Target: sugar 3,4-ketoisomerase QdtA cupin domain-containing protein, from Bacteroidota; sequence: MNTMVRITPLDPVGNDERGYTCEYFHERMGRHLVIFRKAGTISGNHYHKGLSLTKSPEILILLSGQATLRYGNIQEPKIASIDIIVPSKIEIDAYVWHEIVTITDCTFIELGSLSEHAADTFRV
Starting binder, a minibinder of 88 residues: QPPPRDLNVDPNAKLSDEELFEINRGLLSGEVRPTPELLRLVINNSIPEAARYILGLLARRFGKDDPVIKAAIEALKADPEAARYFGR

In silico complex, binder last:
């Protein structure tokens, strides 16, 4: 089990010629983000301290596209990389530096508000 | 609803991350009034990504023609490290 990030594929409850249906569960209330990112872009290059409750951990859902998560503990030189299986839930712990590199156009949901994100975003 | 508080600040001060967080929380909740000095302090202590979102949220609340918010956005746009966060 990865203690910095966790990527959980969303198993389909329905799958046929039209596509699939997946569920995710979470108890986070309030505003969430809908995020579009063009292919070949980089988002992040930051970390969060968990000062906002929705950043301990940060939770994203990759809804479509192909992307890679790069991450590492802010106190270590080593950077790891993982290709994200779509669709998946992505959990990123506080004090984990991270960035997401899109290979195709991607859509995400983040379970948290822009206010919570903006107030708790820091550079190494 | 109490009126927003005015904070007297040195815009060139260095803040801990926790102090910056509390200032931003107060600004975004409406408990603290945005002033030119306070927004300069936030910009000076924030990474450009965070400053852009903070100012964008304040512009939504007060209108993007609010003179205090507009001046802060223009100051951030002048920073070459911030330019990528203002799309075309």
């Amino acid at each position: 089990m990865n203690t910095m990030v966790r990527i959980t594929p969303l198993d389909p409850v329905g799958n046929d010629e039209r596509g699939y249906t997946c569920e995710y569960f979470h108890e986070r209330m309030g505003r969430h983000l809908v995020i579009f990112r063009k292919a070949g872009t980089i988002s992040g290059n930051h970390y969060h301290k968990g000062l906002s409750l929705t950043k301990s951990p940060e939770i994203l859902i990759l809804l479509s596209g192909q992307a890679t998560l790069r991450y590492g503990n802010i106190q270590e030189p080593k950077i790891a990389s993982i290709d994200i299986i779509v669709p998946s839930k992505i959990e990123i712990d506080a004090y984990v530096w991270h960035e997401i590199v899109t290979i195709t156009d991607c859509t995400f949901i983040e379970l948290g508000s822009l206010s919570e994100h903006a107030a708790d975003t820091f550079r190494v | 609803q109490p009126p927003p508080r005015d904070l007297n600040v040195d815009p060139n001060a260095k803040l801990s991350d926790e102090e910056l967080f509390e200032i931003n929380r107060g600004l975004l909740s409406g408990e603290v009034r945005p002033t030119p000095e306070l927004l300069r302090l936030v910009i000076n202590n924030s990474i450009p990504e965070a400053a852009r979102y903070i100012l964008g949220l304040l512009a939504r609340r007060f209108g993007k023609d609010d003179p205090v918010i507009k001046a802060a956005i223009e100051a951030l746009k002048a920073d070459p490290e911030a330019a990528r966060y203002f799309g075309r």

The structures and the binding outcomes described here are all computed, estimated from predicted interfaces; none has been measured.

The first design carries one mutation, Ala78Lys, on the binder's helix 4. The starting binder is the current lead, and in it Ala78 has no steady contact with the target. The mutation puts a long, positively charged side chain where there was a small neutral one. The design underperforms the current lead in silico, so Ala78 stays. Lys78 finds no steady target contact either. Elsewhere, binder Glu49 gains a hydrogen bond to target His117, while binder Arg61 replaces Arg60 as the positive charge sitting close to target Arg31. The contacts don't clearly explain the drop.

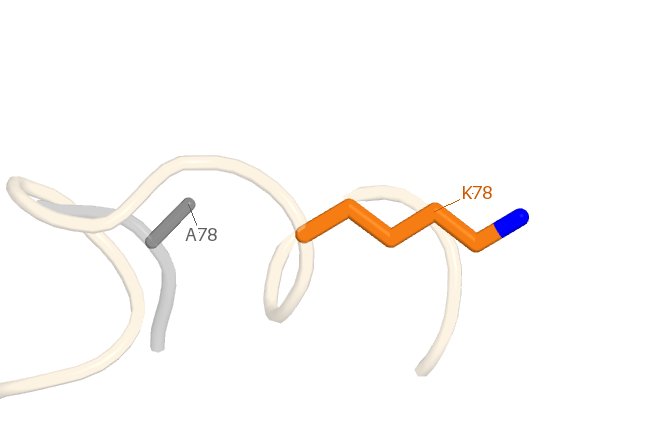
Close-up of Ala78Lys, with the old side chain in gray and the new one in orange, the old binder laid onto the new pose; target residues would be blue, but none is close enough to be drawn. Dashes in these pictures mark polar contacts in a single prediction; the description keeps to bonds found in a majority of the models.

Next comes Phe21His, on helix 1. In the current lead, Phe21 rests its aromatic ring against target Leu51 and Ala119, two nonpolar residues. Histidine keeps a ring, but a smaller and more polar one. Computed binding goes down sharply, and the current lead is unchanged. The model doesn't settle on a reliable placement for this complex, so no new contacts can be read from it. A plausible reason is that a polar ring is a poorer partner for the nonpolar surface Phe21 covers.

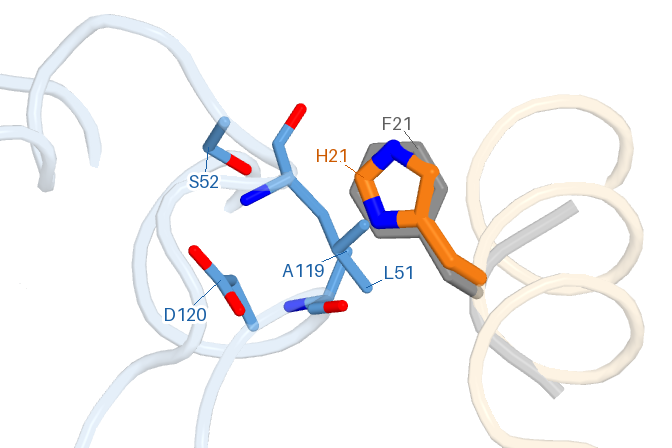
Close-up of Phe21His beside target residues Leu51, Ser52, Ala119 and Asp120.

The following design combines Phe21His with two mutations on helix 3, Tyr53Gln and Ile54Thr. Besides the Phe21 contacts already described, the current lead has Tyr53 against target Leu114, His117 and Ala118, and Ile54 against Ala118. All three mutations make the binder surface more polar. The triple mutant underperforms in silico, and none of its mutations is kept. The binder now sits differently on the target. His21 makes a hydrogen bond to the backbone of target Lys49 and lies near Gly50 and Tyr95; Gln53 bonds to the backbone of target Met29 and touches Thr54; the binder's own Thr54 meets target Leu53. New polar contacts probably don't make up for the nonpolar ones given up, though the three effects can't be separated.

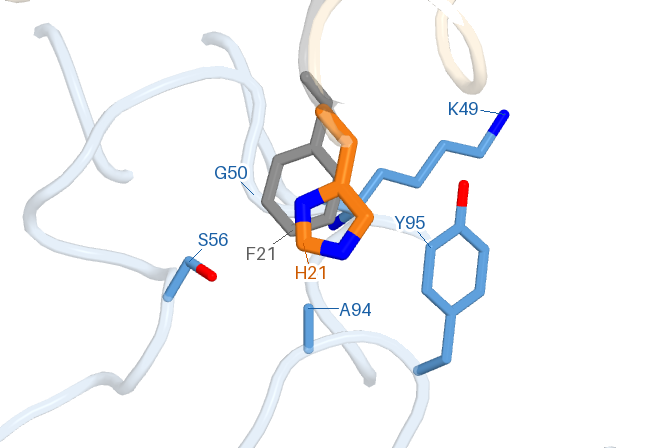
Close-up of Phe21His from the triple mutant, with the old binder laid onto the new pose, near target residues Lys49, Gly50, Ser56, Ala94 and Tyr95.

Ile47Val changes the loop just before helix 3. Ile47 lies against target Arg123, and valine is the same kind of side chain, only one carbon shorter. Even so, the design falls far behind the current lead in silico, and Ile47 is retained. The predicted complex is too uncertain to show what Val47 touches. The lost bulk may leave the contact with Arg123 less well filled, but so large a drop from so small a change should be read with caution.

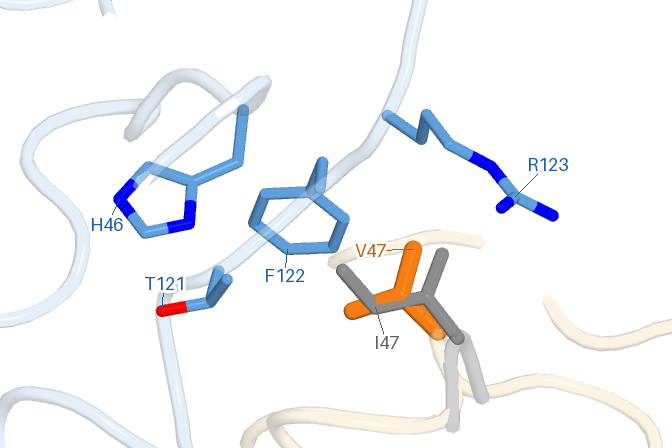
Close-up of Ile47Val beside target residues His46, Thr121, Phe122 and Arg123.

The same loop position changes again in a design with three mutations: Ile47Ala, Leu57Lys on helix 3 and Arg84Ala on helix 5. In the current lead, Ile47 covers Arg123, Leu57 nestles against target Leu114 and Ser115, and Arg84 only grazes target Ile42. Computed binding drops by a large margin, so all three original residues remain. No trustworthy arrangement of the new side chains emerges. Trimming Ile47 and placing a charge beside Leu114 both look unfavorable on general chemistry, but the design can't say how much each mutation contributes.

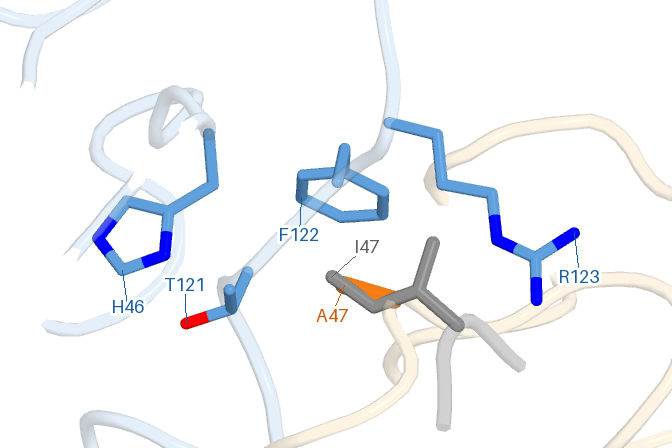
Close-up of Ile47Ala beside target residues His46, Thr121, Phe122 and Arg123.

Another triple mutant stays within helix 1: Glu18Ile, Phe21Glu and Leu28Met. Glu18 forms a salt bridge with target Lys49, Phe21 covers Leu51 and Ala119, and Leu28 touches Ser115. The mutations remove a negative charge at one position and introduce one at another. In silico, this design greatly underperforms the current lead, which carries on without any of them. Its contacts can't be read with confidence. The likely trouble is a charge facing nonpolar residues at position 21 together with the loss of Lys49's partner at position 18, but the combination leaves their shares unknown.

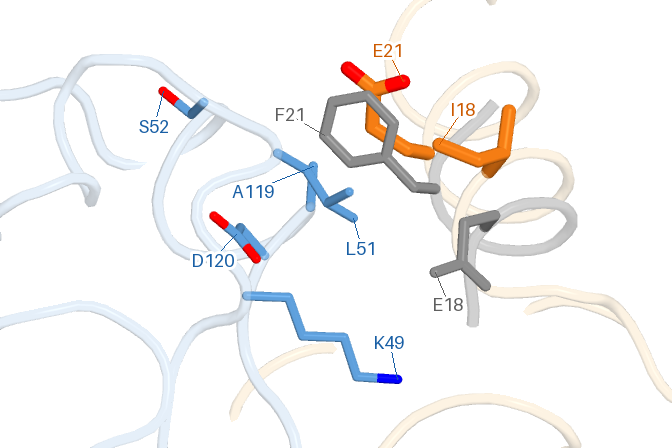
Close-up of Phe21Glu and Glu18Ile beside target residues Lys49, Leu51, Ser52, Ala119 and Asp120.

Phe21Ser, Asn24Phe and Leu57Trp are tried together. The first two are on helix 1 and the third on helix 3. Phe21 and Leu57 make the nonpolar contacts already described, while Asn24 comes only marginally within reach of target Ala119. The set shrinks one side chain and enlarges two. Its computed binding is far below that of the current lead, and all three mutations are dropped. The new interface isn't predicted reliably. Serine is too small and polar to replace the phenylalanine's contact surface, which may be part of the problem; the two bulky additions can't be judged on their own.

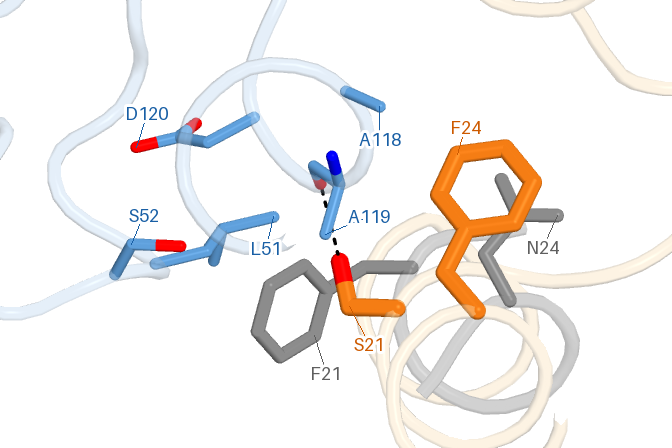
Close-up of Phe21Ser and Asn24Phe beside target residues Leu51, Ser52, Ala118, Ala119 and Asp120.

Asp17Leu, near the start of helix 1, is a single mutation. Asp17 forms a salt bridge with target Lys49 and also lies against target Phe122. Leucine could still offer a nonpolar surface to Phe122, but it can't pair with the lysine's positive charge. The design underperforms heavily in silico, and Asp17 is kept. The position of Leu17 on the target remains unclear in the model. Loss of the charge pairing with Lys49 is the simplest explanation.

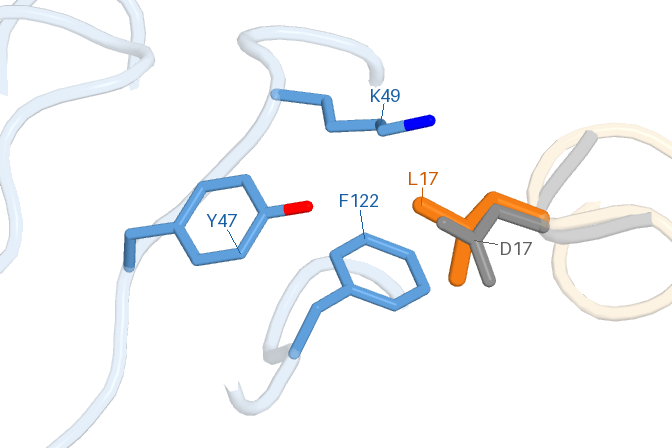
Close-up of Asp17Leu, with the variant laid onto the earlier design's pose, beside target residues Tyr47, Lys49 and Phe122.

On helix 5, Glu81Ile replaces a negatively charged residue at the interface's edge. In the current lead, Glu81 comes only just close enough to touch target Arg123. The mutation lowers computed binding, though by less than the largest drops so far, and the current lead keeps its glutamate. The model gives no dependable contacts for Ile81. Since Arg123 is positively charged, giving up a nearby negative charge is a reasonable suspect, even though the original contact is slight.

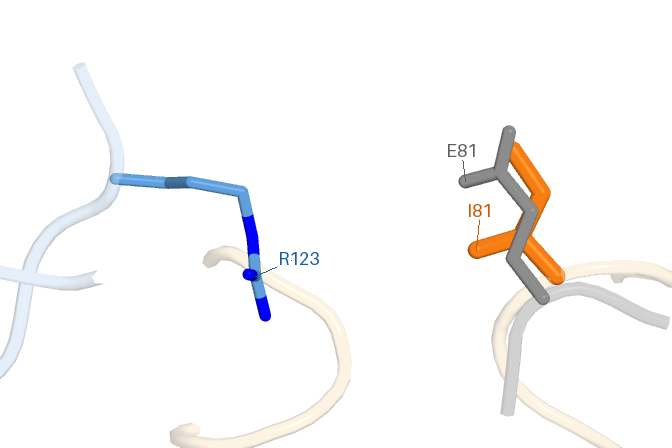
Close-up of Glu81Ile beside target residue Arg123.

Tyr53Phe, on helix 3, removes only a hydroxyl group. Tyr53 touches target Leu114, His117 and Ala118, and phenylalanine keeps the aromatic ring. This design, too, underperforms in silico, and the tyrosine stays. Phe53 still touches the same three target residues, so the loss isn't one of ring contact. Elsewhere, the salt bridge between binder Glu18 and target Lys49 is no longer present, and Arg60 no longer sits close to target Arg31. The missing hydroxyl may matter, but the contacts at position 53 don't show how.

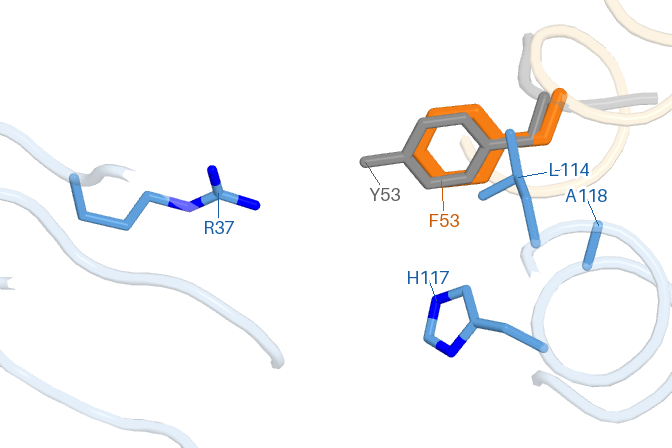
Close-up of Tyr53Phe beside target residues Arg37, Leu114, His117 and Ala118.

Glu49Gly takes away a whole side chain near the start of helix 3. Glu49 makes a hydrogen bond to target His46, and glycine has no side chain with which to replace it. Computed binding falls steeply, so the current lead retains Glu49. The predicted complex is no longer firm enough to interpret. Losing the polar partner for His46 is a likely cause; glycine also tends to loosen helices, which could add to the effect.

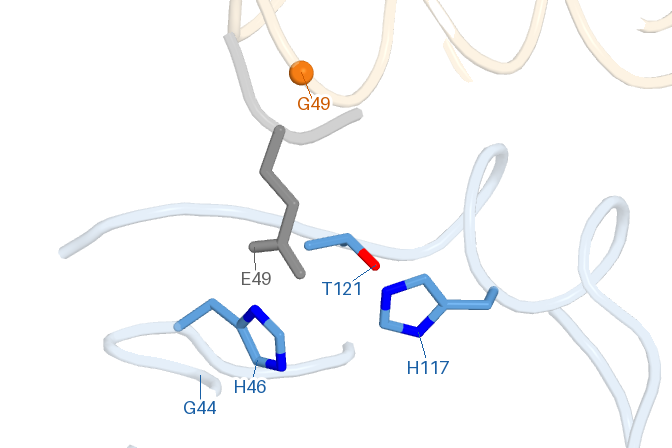
Close-up of Glu49Gly beside target residues Gly44, His46, His117 and Thr121.

Ile54Tyr swaps a compact nonpolar residue on helix 3 for a large aromatic one. In the current lead, Ile54 rests on target Ala118. The design trails the current lead by a wide margin in silico, and the mutation goes no further. Where Tyr54 ends up can't be stated reliably. The added size is probably hard to accommodate where the original side chain meets Ala118.

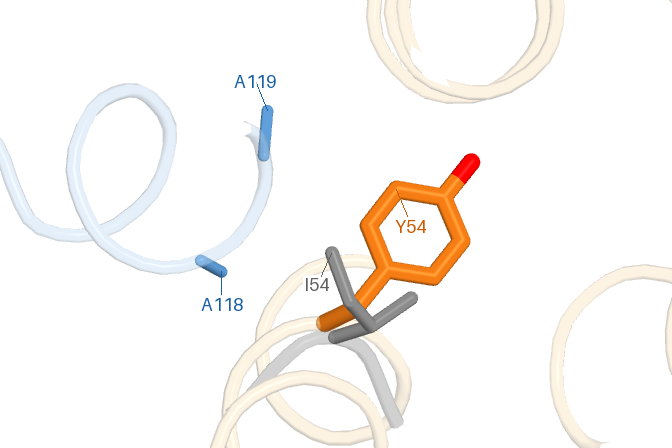
Close-up of Ile54Tyr beside target residues Ala118 and Ala119.

Ser46Ala is in the loop before helix 3, next to Ile47. Ser46 has no steady contact with the target, and the mutation simply exchanges a small polar side chain for a small nonpolar one. This design strongly outperforms the current lead in silico, so Ala46 is carried forward and the design becomes the new lead. Ala46 doesn't touch the target steadily either. Elsewhere, Asn24 now lies against Ala119, Ile54 loses its contact with Ala118, and Arg60 is no longer close to target Arg31. These modest rearrangements don't account for the size of the gain.

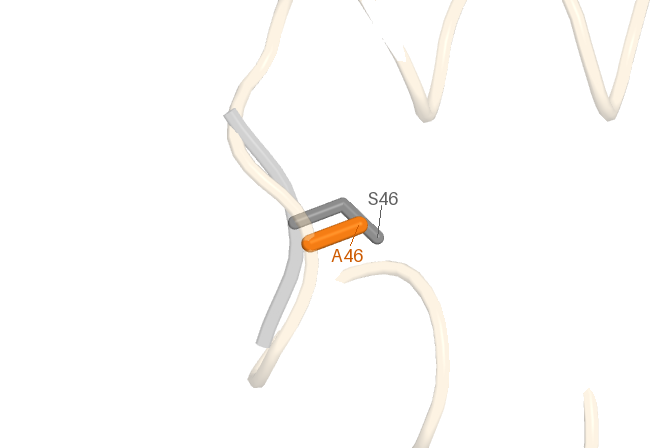
Close-up of Ser46Ala, with no target residue close enough to be drawn.

Asn24Ile is now tested on the lead that contains Ala46. There, Asn24 on helix 1 touches target Ala119, and isoleucine offers a more nonpolar side chain to the same alanine. Computed binding goes down by a large amount, and Asn24 stays for now. Ile24 does keep the contact with Ala119. Glu49 also gains a hydrogen bond to His117, and binder Ala50 meets Ala118, but the salt bridge between Glu18 and Lys49 disappears. That lost charge pairing may contribute, though the local contact gives no reason for the fall.

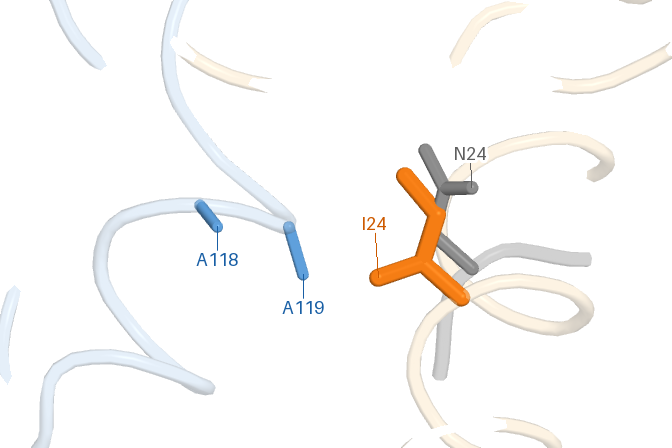
Close-up of Asn24Ile beside target residues Ala118 and Ala119.

Phe21His returns as a single mutation, this time on the lead with Ala46. Phe21 now covers target Leu51, Ser52, Ala119 and Asp120. The design again underperforms by a large margin in silico, and the phenylalanine is retained. This time the contacts can be read: His21 makes hydrogen bonds to the backbones of Leu51 and Ala119 and still touches Leu51, Ser52 and Ala119. Meanwhile, Glu18 loses its salt bridge with Lys49. Added hydrogen bonds apparently don't compensate for a less greasy ring at this position.

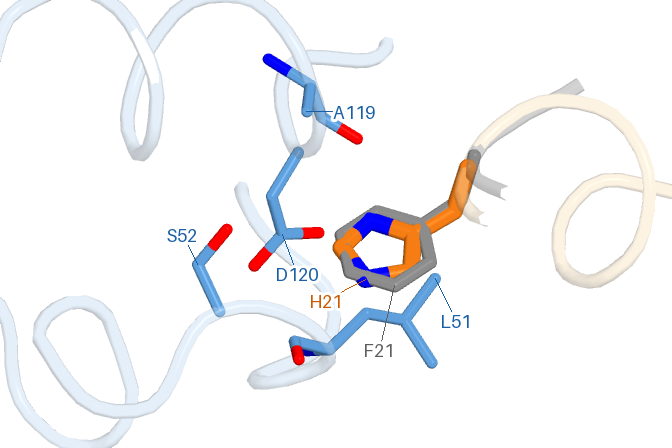
Close-up of Phe21His in the Ala46 background, beside target residues Leu51, Ser52, Ala119 and Asp120.

Leu57Thr tests a smaller, more polar residue on helix 3. Leu57 lies against target Leu114 and Ser115. Changing it alone sends computed binding far down, so the current lead keeps its leucine. The model offers no reliable view of Thr57 at the interface. The probable reason is that threonine provides less nonpolar surface for Leu114.

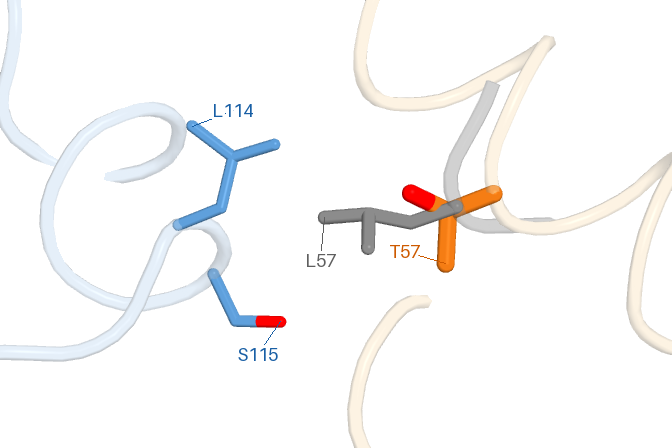
Close-up of Leu57Thr beside target residues Leu114 and Ser115.

Arg52Ala, also on helix 3, removes a long, positively charged side chain that makes no steady contact with the target. The design outperforms the current lead in silico, and Ala52 joins Ala46 in the new lead. Ala52 itself touches nothing steadily on the target. Around it, Glu49 gains a hydrogen bond to His117, and Ile54 once more rests on Ala118. These added contacts fit the improvement, but they don't show how a residue away from the target brings it about.

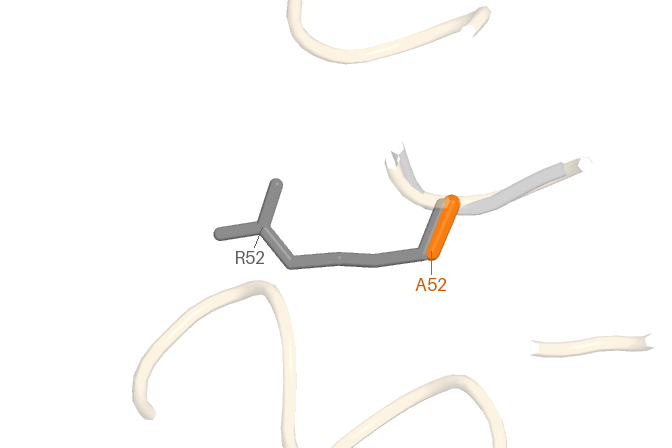
Close-up of Arg52Ala, with no target residue close enough to be drawn.

A further design adds Asn24Ile, Ile54Thr and Gly56Ile to the lead that already has Ala46 and Ala52. Asn24 touches Ala119, Ile54 rests on Ala118, and Gly56, on helix 3, has no steady target contact. The combination outperforms the current lead in silico, so all three mutations are carried forward. Ile24 remains against Ala119, Thr54 has only a marginal contact with Ala118, and Ile56 doesn't reach the target steadily. Asn24Ile does badly alone in the earlier background, so its value appears to depend on its surroundings. Which of the three mutations helps here can't be determined.

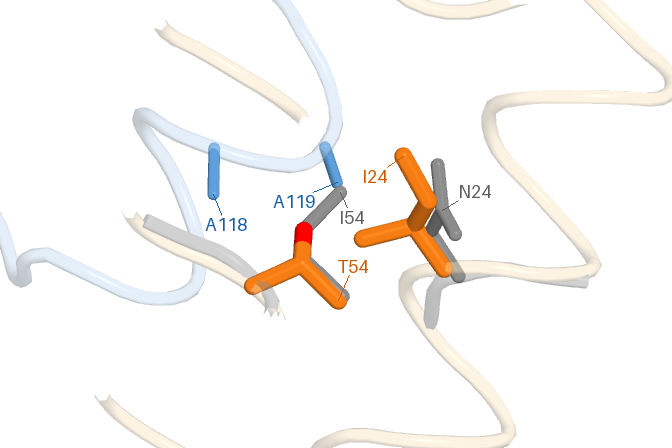
Close-up of Asn24Ile and Ile54Thr beside target residues Ala118 and Ala119.

This is the best design overall, predicted to be far better than the starting binder. It carries Asn24Ile, Ser46Ala, Arg52Ala, Ile54Thr and Gly56Ile: QPPPRDLNVDPNAKLSDEELFEIIRGLLSGEVRPTPELLRLVINNAIPEAAAYTLILLARRFGKDDPVIKAAIEALKADPEAARYFGR

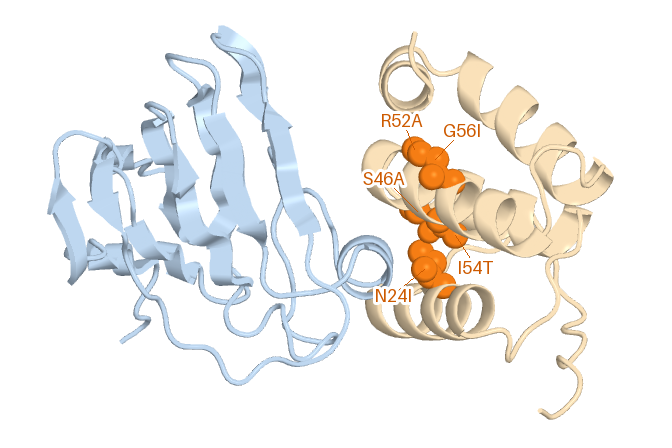
The whole final complex, with the target in pale blue, the binder in pale orange and the side chains that differ from the start shown as orange spheres.

The predictions favor a binder that joins a nonpolar center to well-placed negative charges. At the center, position 21 calls for phenylalanine against target Leu51 and Ala119; histidine falls short alone in two backgrounds, and the designs with serine or glutamate there also do poorly, though alongside other mutations. Position 57 favors leucine against Leu114 and Ser115, since threonine alone is much worse. Position 53 favors tyrosine, not just any aromatic ring. Leu28 meets Ser115, but its only replacement comes in a group, so its importance is uncertain.

Around this center, Asp17 and Glu18 pair with target Lys49. The case for Asp17 is clearer, because its loss is tested alone. Glu49 serves target His46 and His117, and Glu81 forms a salt bridge with Arg123 in the final model. Ile47 lies along Thr121, Phe122 and Arg123, where even valine is predicted to be worse.

What to avoid, then, is polar or shortened side chains at the nonpolar contacts, and the loss of negative charges facing Lys49, the histidines or Arg123. Position 54 does poorly with tyrosine, while threonine appears in both a losing and a winning combination; position 24 accepts isoleucine only in the right company. Finally, residues that never touch the target still deserve attention: alanine at 46 and at 52 each improves the prediction, for reasons the contacts leave open, whereas lysine at 78 lowers it.